# Fitting a nanobody to a Thiomonas UPF0125 protein

The surface this nanobody covers is a patch of short helices and loops, where leucines, isoleucines and a tryptophan sit among polar groups. It belongs to the UPF0125 protein CB2_100184 from Thiomonas.

Target sequence: MGRVEAVVGRVNIAVFYAPERGEPDLRRLALPTGATVGQALQASGMLSAHPELTWIDILYGIDGQRVTLQQVLQDGDRIDLCRPLQVDPMTARRLRAAASKPRR

Starting nanobody: QVQLQESGGGLVQPGGSLRLSCAASGFDISDYIMNWVRQAPGEGREWVSSIRVYIGITVYADSVKGRFTIARDNVKNTLYLLMDSLKSDDTAVYYCARGGGRSPDDIDEFGSWGQGTQVTVSS

This is the structural model for those sequences.
Amino acid sequence: MGRVEAVVGRVNIAVFYAPERGEPDLRRLALPTGATVGQALQASGMLSAHPELTWIDILYGIDGQRVTLQQVLQDGDRIDLCRPLQVDPMTARRLRAAASKPRR
Amino acid sequence: QVQLQESGGGLVQPGGSLRLSCAASGFDISDYIMNWVRQAPGEGREWVSSIRVYIGITVYADSVKGRFTIARDNVKNTLYLLMDSLKSDDTAVYYCARGGGRSPDDIDEFGSWGQGTQVTVSS
């Protein structure tokens, strides 16, 4: 038998996204030990499948805790892609006025 | 503290080139969407370009497509705007900004802004 196809040491992880419309998308991956949240996001193809995510501030979560794209994954991690809460336009204007920096 | 500082503006003749820089501190740009926005004298703000930094996906306003390139250096935590074939209509203060909205040009949802750098294109 020649070289094993998989790298030595692997983590099995999942990437999850529930769009506002349509069915939840759960993708399971096997990645090398040391893989990061960002690497899992790219490998999952989630942004290609859900182009509405491309230009929003995605929140990344594991076990209910916010993480960064540099976070190293552990076996069994599920990365949740969350849309930030959006406020209505009138509330957004009030919050910006309270911050004292109007822009237009 | 999140801070953004633009530099590299100046006076240039039509057809000329400039490279703008935006040095970021207090956060890692690779976790975010980063943006260039400009404001000409007496005008509202005009979105120019955005990048989802980690994956490198970019988008441009029609007015700058083919002439401007958004880029980044993750090691220096710095965003760039490479401007070629400059026109008088490109005269503006250029700002970098962090964040996104529902679309790349949703300026009102950008959370952090730099102070701006002046670009003047005149003969």
């Amino acid at each position: 038998m020649g070289r094993v196809e998989a790298v030595v040491g692997r983590v099995n992880i999942a990437v999850f996204y529930a769009p506002e419309r349509g069915e939840p998308d759960l993708r399971r991956l096997a990645l090398p030990t040391g893989a990061t949240v960002g690497q899992a996001l790219q490998a999952s193809g989630m942004l290609s499948a859900h182009p509405e995510l491309t230009w929003i501030d995605i929140l990344y979560g594991i076990d209910g805790q916010r993480v960064t794209l540099q976070q190293v994954l552990q076996d069994g991690d599920r990365i949740d892609l969350c849309r930030p809460l959006q406020v209505d336009p009138m509330t957004a204007r009030r919050l910006r006025a309270a911050a004292s920096k109007p822009r237009r | 503290q999140v801070q953004l500082q633009e530099s590299g503006g100046g006076l240039v003749q039509p057809g000329g080139s400039l490279r703008l820089s935006c040095a970021a501190s207090g956060f890692d740009i690779s976790d975010y969407i980063m943006n260039w926005v400009r404001q000409a004298p007496g005008e509202g703000r005009e979105w120019v370009s955005s990048i989802r930094v980690y994956i490198g996906i970019t988008v441009y306003a029609d007015s700058v497509k083919g002439r401007f390139t958004i880029a980044r250096d993750n090691v220096k935590n710095t965003l760039y705007l490479l401007m070629d074939s400059l026109k008088s209509d490109d005269t503006a203060v250029y700002y970098c900004a962090r964040g996104g909205g529902r679309s790349p040009d949703d300026i009102d949802e950008f959370g952090s802004w730099g102070q701006g750098t002046q670009v003047t294109v005149s003969s």

All structures and binding effects here are model predictions, not experimental findings. Each step mutates the current lead, the best design so far. Numbering is sequential along each chain, with no antibody scheme. Residues belong to the nanobody unless marked as the target's, and CDR1, CDR2 and CDR3 are its binding loops.

## Step 1: S103R/F110Y

What's the effect of S103R/F110Y on binding?

Prediction: Positive. This becomes the current lead.

In CDR3, R103 only grazes target W55, as serine did, while Y110 brushes target R96 where phenylalanine had no steady partner. Such faint contacts don't explain the gain or show which mutation supplies it.

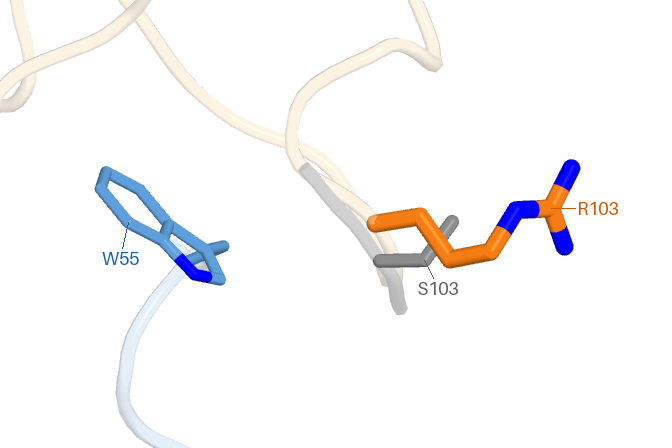
S103R beside target W55, with the old side chain gray, the new one orange and the target blue. Only one of the repeated predictions is pictured each time, with dashes for its possible hydrogen bonds; a bond that most other predictions lack is treated as absent in the text.

## Step 2: I55F

Does I55F strengthen, weaken or preserve binding?

Prediction: Strengthens it, by this estimate. F55 is carried forward.

In the current lead, this CDR2 isoleucine rests against target L47. Phenylalanine also reaches target L41 and Q42. Its broad ring probably fills this helical patch better, outweighing lost salt bridges from D108 and E109 to target R93 and R96.

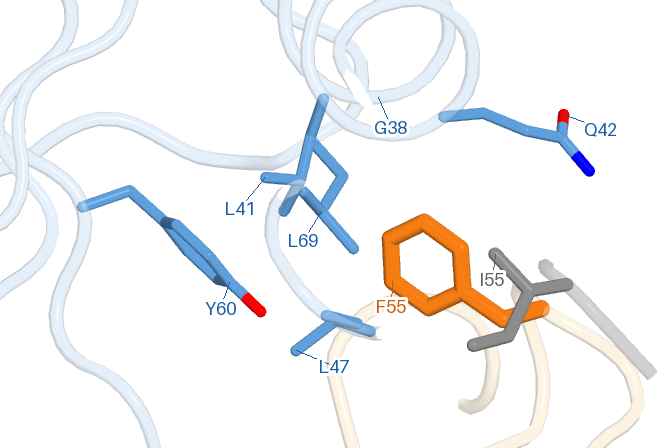
I55F among target L41, Q42, L47 and L69.

## Step 3: P104M

What's the verdict on P104M?

Prediction: Unfavourable; binding drops sharply. Proline stays.

Both side chains lie against target W55 from CDR3, but with methionine the nanobody shifts, and D31 and R52 lose hydrogen bonds to the target backbone at L69 and T54. Proline's rigidity may hold the loop in a useful shape.

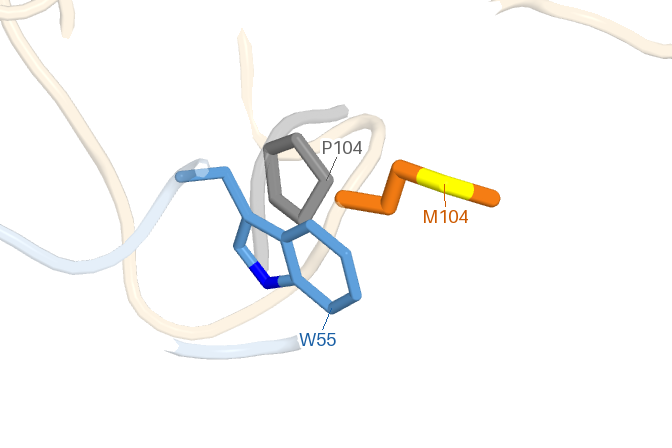
P104M beside target W55, with the old binder laid onto the new pose.

## Step 4: D108W/S112L

What effect does D108W/S112L have on binding?

Prediction: Strongly negative. The pair is dropped.

Neither CDR3 position holds the target steadily, before or after. Elsewhere, D31 loses its hydrogen bond to target L69, and S50 leaves target W55. The bulky hydrophobic replacements may disturb the interface by reshaping the loop.

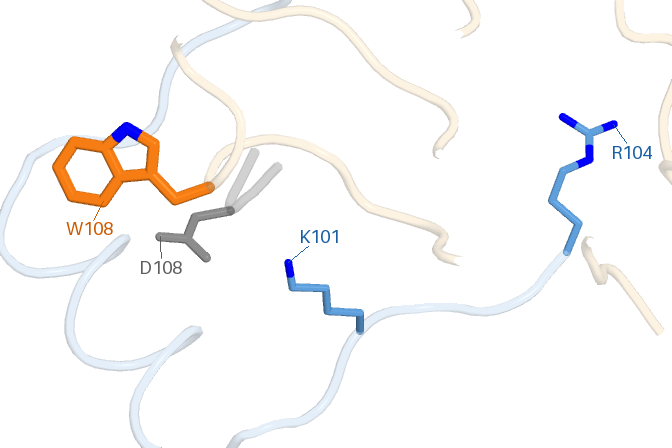
D108W with target K101 and R104.

## Step 5: F55I/I57T

Is F55I/I57T likely to strengthen, weaken or preserve binding?

Prediction: Weaken it. The current lead stands.

In CDR2, I55 touches the same target residues as the ring did. T57 gives up target W55, meets target L47 and hydrogen-bonds to target T54. Both mutations shrink the hydrophobic surface, a plausible cost, though their effects can't be separated here.

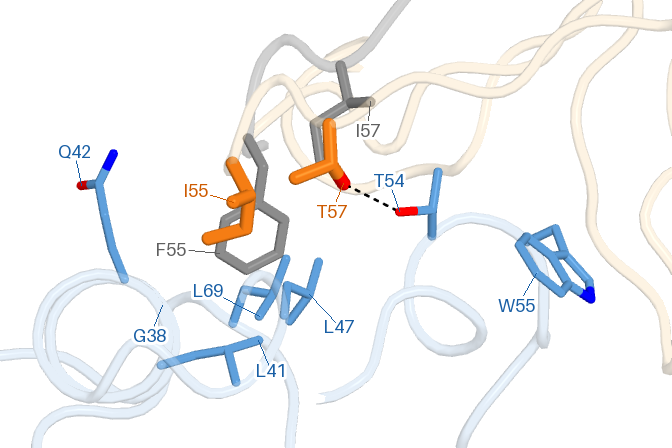
F55I/I57T with target L41, Q42, L47, T54 and W55.

## Step 6: D28N/S50F

What verdict does D28N/S50F earn?

Prediction: Favourable; binding goes up. Both mutations join the current lead.

In CDR2, S50 touched only target W55, whereas F50 covers target T54 too. The R102 backbone also gains a hydrogen bond to target W55, though R52 and V59 lose contacts. In CDR1, position 28 skims target Q70 either way. The added ring seems the likelier cause, but N28 removes a charge and may contribute.

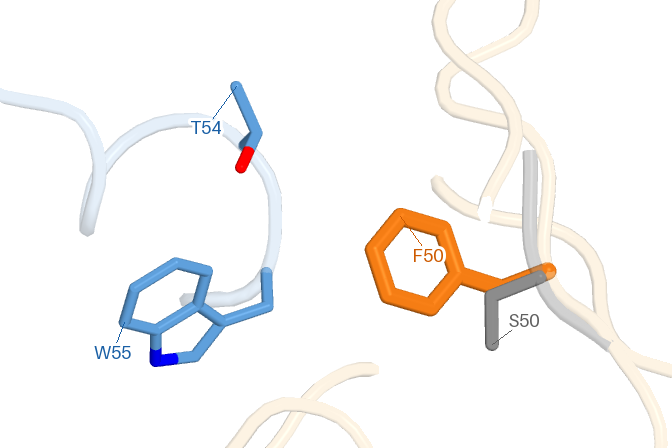
S50F beside target T54 and W55, with the old binder laid onto the new pose.

## Step 7: F50S/I107P

What's the effect of F50S/I107P?

Prediction: Negative. Neither is kept.

Serine at 50 retains target W55 but lets go of target T54, and R102 loses its backbone hydrogen bond. That fits a useful role for the ring, although P107, with no steady target contact, could also bend CDR3.

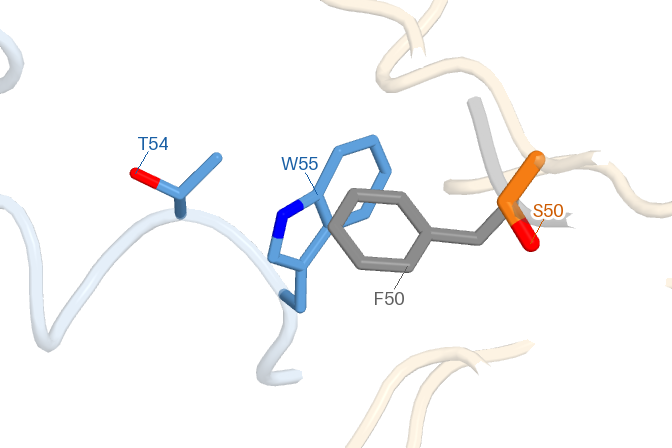
F50S beside target T54 and W55.

## Step 8: P104R/D105T

Does P104R/D105T leave binding stronger, weaker or the same?

Prediction: Weaker, by this estimate. The current lead is unchanged.

Arginine takes over proline's contact with target W55, while neighbouring position 105 has no lasting partner in either form. The contacts offer no clear explanation; a looser CDR3 is one possibility.

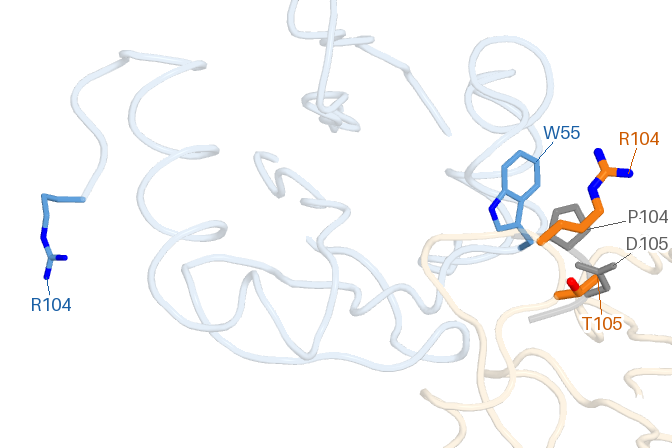
P104R/D105T with the target's W55 and R104.

## Step 9: Y54F/I107P

How should we judge Y54F/I107P?

Prediction: Unfavourable; binding goes down. Both are set aside.

In CDR2, F54 still sits against target G38 and L69, but without tyrosine's hydroxyl it loses the hydrogen bond to the target Q39 backbone. The pose also moves. That bond may matter, but P107, again without a steady contact, could share the blame.

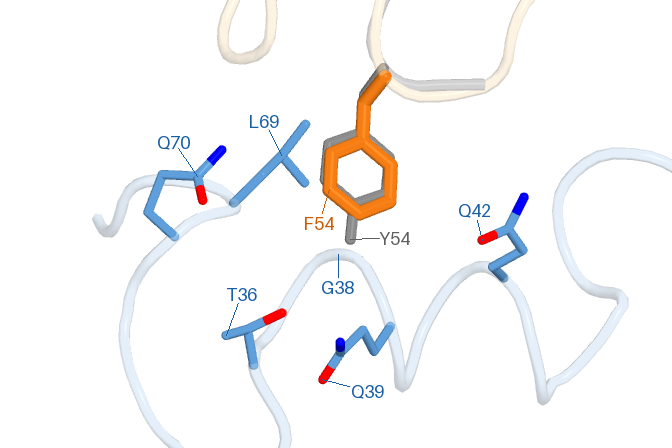
Y54F among target G38, Q39 and L69.

## Step 10: I33N/D105Y

What's the effect of I33N/D105Y?

Prediction: Strongly negative. The current lead stays.

I33 in CDR1 normally nestles against target W55 and I56, while D105 has no steady partner. The variant can't be placed reliably, so its contacts are unknown. Polar asparagine plausibly suits that greasy spot poorly.

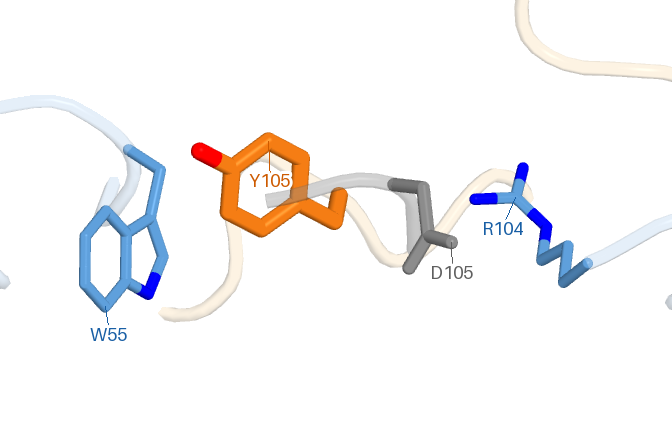
D105Y with target W55 and R104, the variant laid onto the earlier design's pose.

## Step 11: R102L/R103L

Would R102L/R103L strengthen, weaken or preserve binding?

Prediction: Weaken it greatly. Both CDR3 arginines remain.

L102 keeps the backbone hydrogen bond to target W55 and adds contact with target V87. L103 trades a glancing touch on target W55 for packing against target R96. These contacts don't account for the drop, which may reflect removing two positive charges from an otherwise acidic loop.

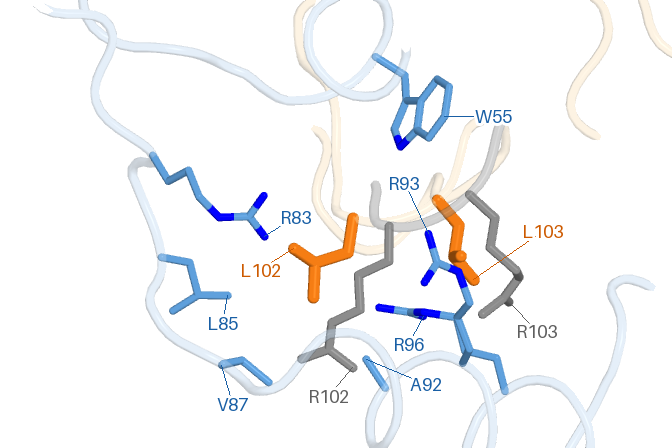
R102L/R103L with target W55, V87 and R96.

## Step 12: P104R

What's the verdict on P104R alone?

Prediction: Unfavourable; binding falls. Proline is retained.

Arginine again touches target W55, and this time D105T can't be responsible. Since methionine also keeps that contact and fares worse, proline probably contributes through its compact shape or backbone constraint.

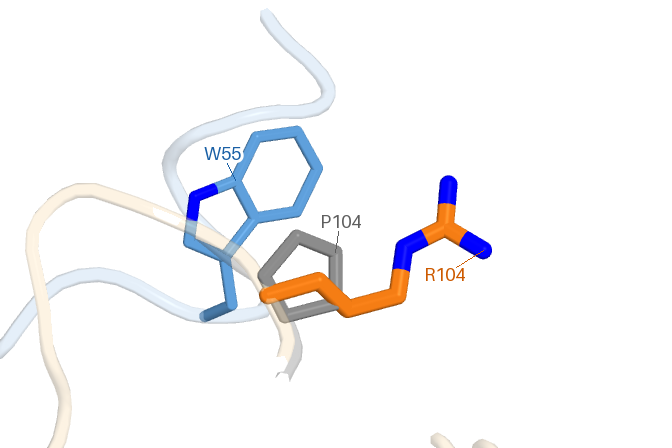
P104R beside target W55.

## Step 13: S30R/Y54L

What effect does S30R/Y54L have?

Prediction: Strongly negative. Neither carries forward.

In CDR1, R30 only brushes target L69 and Q70, like serine. L54 keeps target G38 and L69 but loses the bond to target Q39, and the nanobody shifts. A new salt bridge from R102 to target E20 apparently can't compensate.

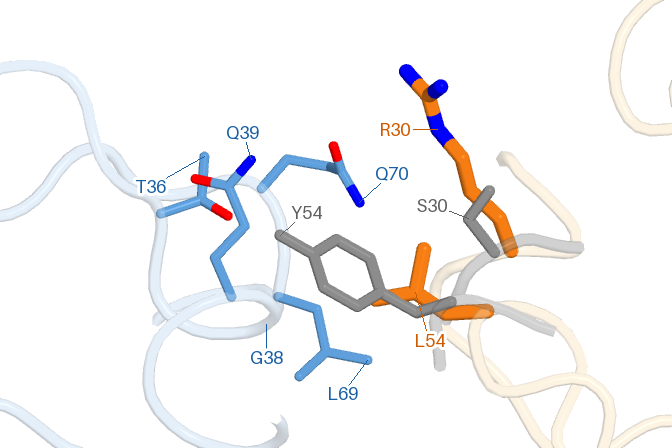
S30R/Y54L with target G38, Q39, L69 and Q70.

## Step 14: N28H/I107W

Does N28H/I107W tighten, loosen or preserve binding?

Prediction: Loosens it considerably, by this estimate. The current lead holds.

H28 loses asparagine's faint touch on target Q70, and position 107 still finds no stable partner. R52 loses its contact with target T54 and its hydrogen bond to target Y60, suggesting indirect damage.

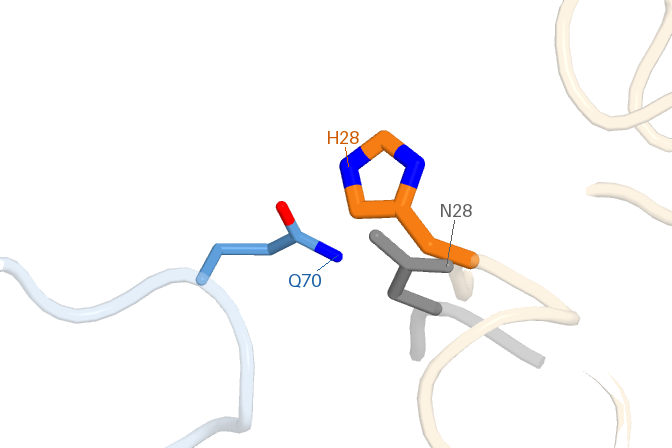
N28H with target Q70.

## Step 15: Y54H/E109I

What verdict does Y54H/E109I get?

Prediction: Unfavourable; binding falls steeply. The pair is discarded.

Histidine stays against target G38 and L69 but misses the target Q39 backbone, perhaps because it is shorter than tyrosine, and the pose changes. Position 109 has no steady contact either way, though losing its charge could affect CDR3.

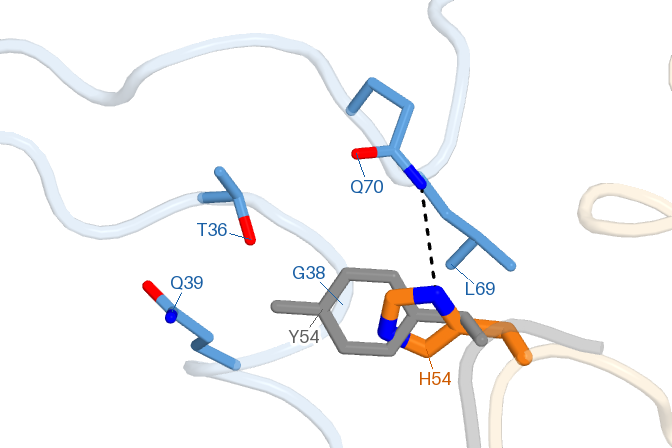
Y54H among target G38, Q39 and L69.

## Step 16: F55E/G101R

What's the effect of F55E/G101R on binding?

Prediction: Strongly negative. Neither is adopted.

E55 keeps target Q42 and L47 but loses target L41 and L69, and a charge among leucines is probably costly. In CDR3, R101 preserves glycine's backbone hydrogen bond with target W55, though its bulk may strain the loop.

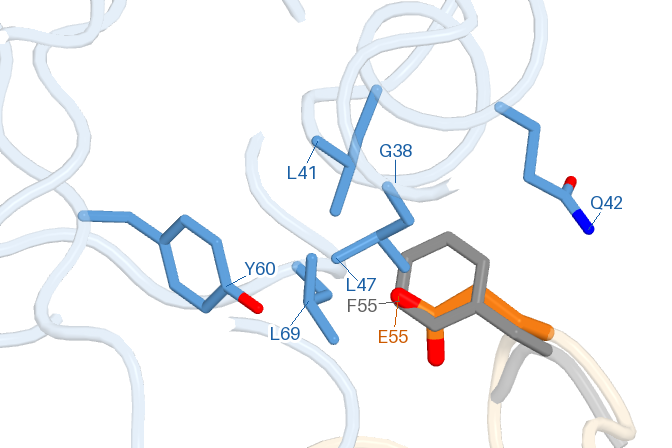
F55E among target L41, Q42, L47 and L69.

## Step 17: Y32F/Y54R

Should Y32F/Y54R strengthen, weaken or preserve binding?

Prediction: Weaken it severely. The current lead is kept.

Beforehand, Y32 in CDR1 only skims target D57 and R66, while Y54 engages target G38, Q39 and L69. No trustworthy placement emerges for the variant. Losing the better-connected Y54 is the likelier cause, but that is an inference.

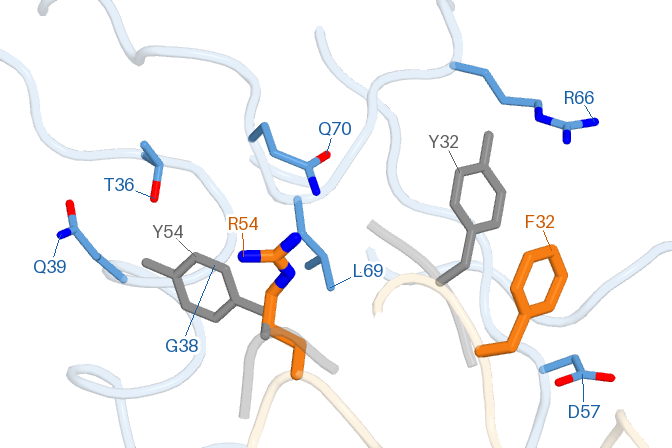
Y32F/Y54R with target G38, Q39, D57, R66 and L69.

## What this target wants

The best design overall comes from step 6 and carries D28N/S50F/I55F/S103R/F110Y. It is predicted to bind far better than the start, with moderate confidence in the modelled interface.

Final sequence: QVQLQESGGGLVQPGGSLRLSCAASGFNISDYIMNWVRQAPGEGREWVSFIRVYFGITVYADSVKGRFTIARDNVKNTLYLLMDSLKSDDTAVYYCARGGGRRPDDIDEYGSWGQGTQVTVSS

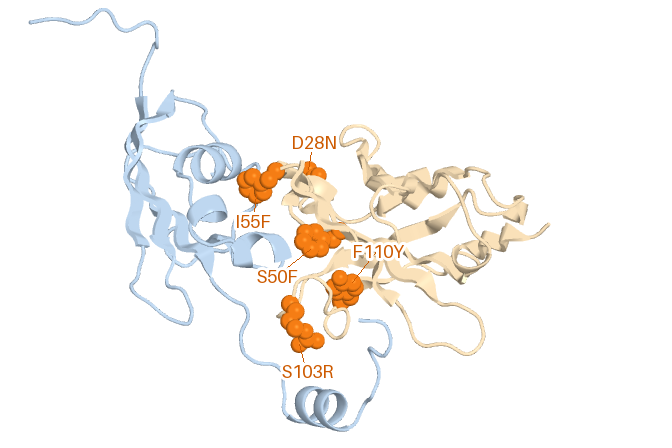
The final complex, with the target pale blue, the nanobody pale orange and side chains that differ from the start as orange spheres.

The predictions favour a hydrophobic surround for target W55, supplied by I33, F50 and a rigid P104, with backbone hydrogen bonds from G101 and R102. They also favour an aromatic ring at 55 against target L41, Q42, L47 and L69. I55F is the only improvement isolated by a single mutation.

Polar contacts complete the site. D31 hydrogen-bonds to the target L69 backbone, and R52 to target Y60 and the backbone of target L53 and I56. Tyrosine appears best at 54, combining a ring for packing with a hydroxyl that reaches target Q39, although every replacement comes with a second mutation.

The predictions argue against replacing P104 and, less certainly because the mutations are paired, against polar residues at 33, 55 or 57, leucines at 102 and 103, and bulky hydrophobics at CDR3 positions that have no steady hold on the target.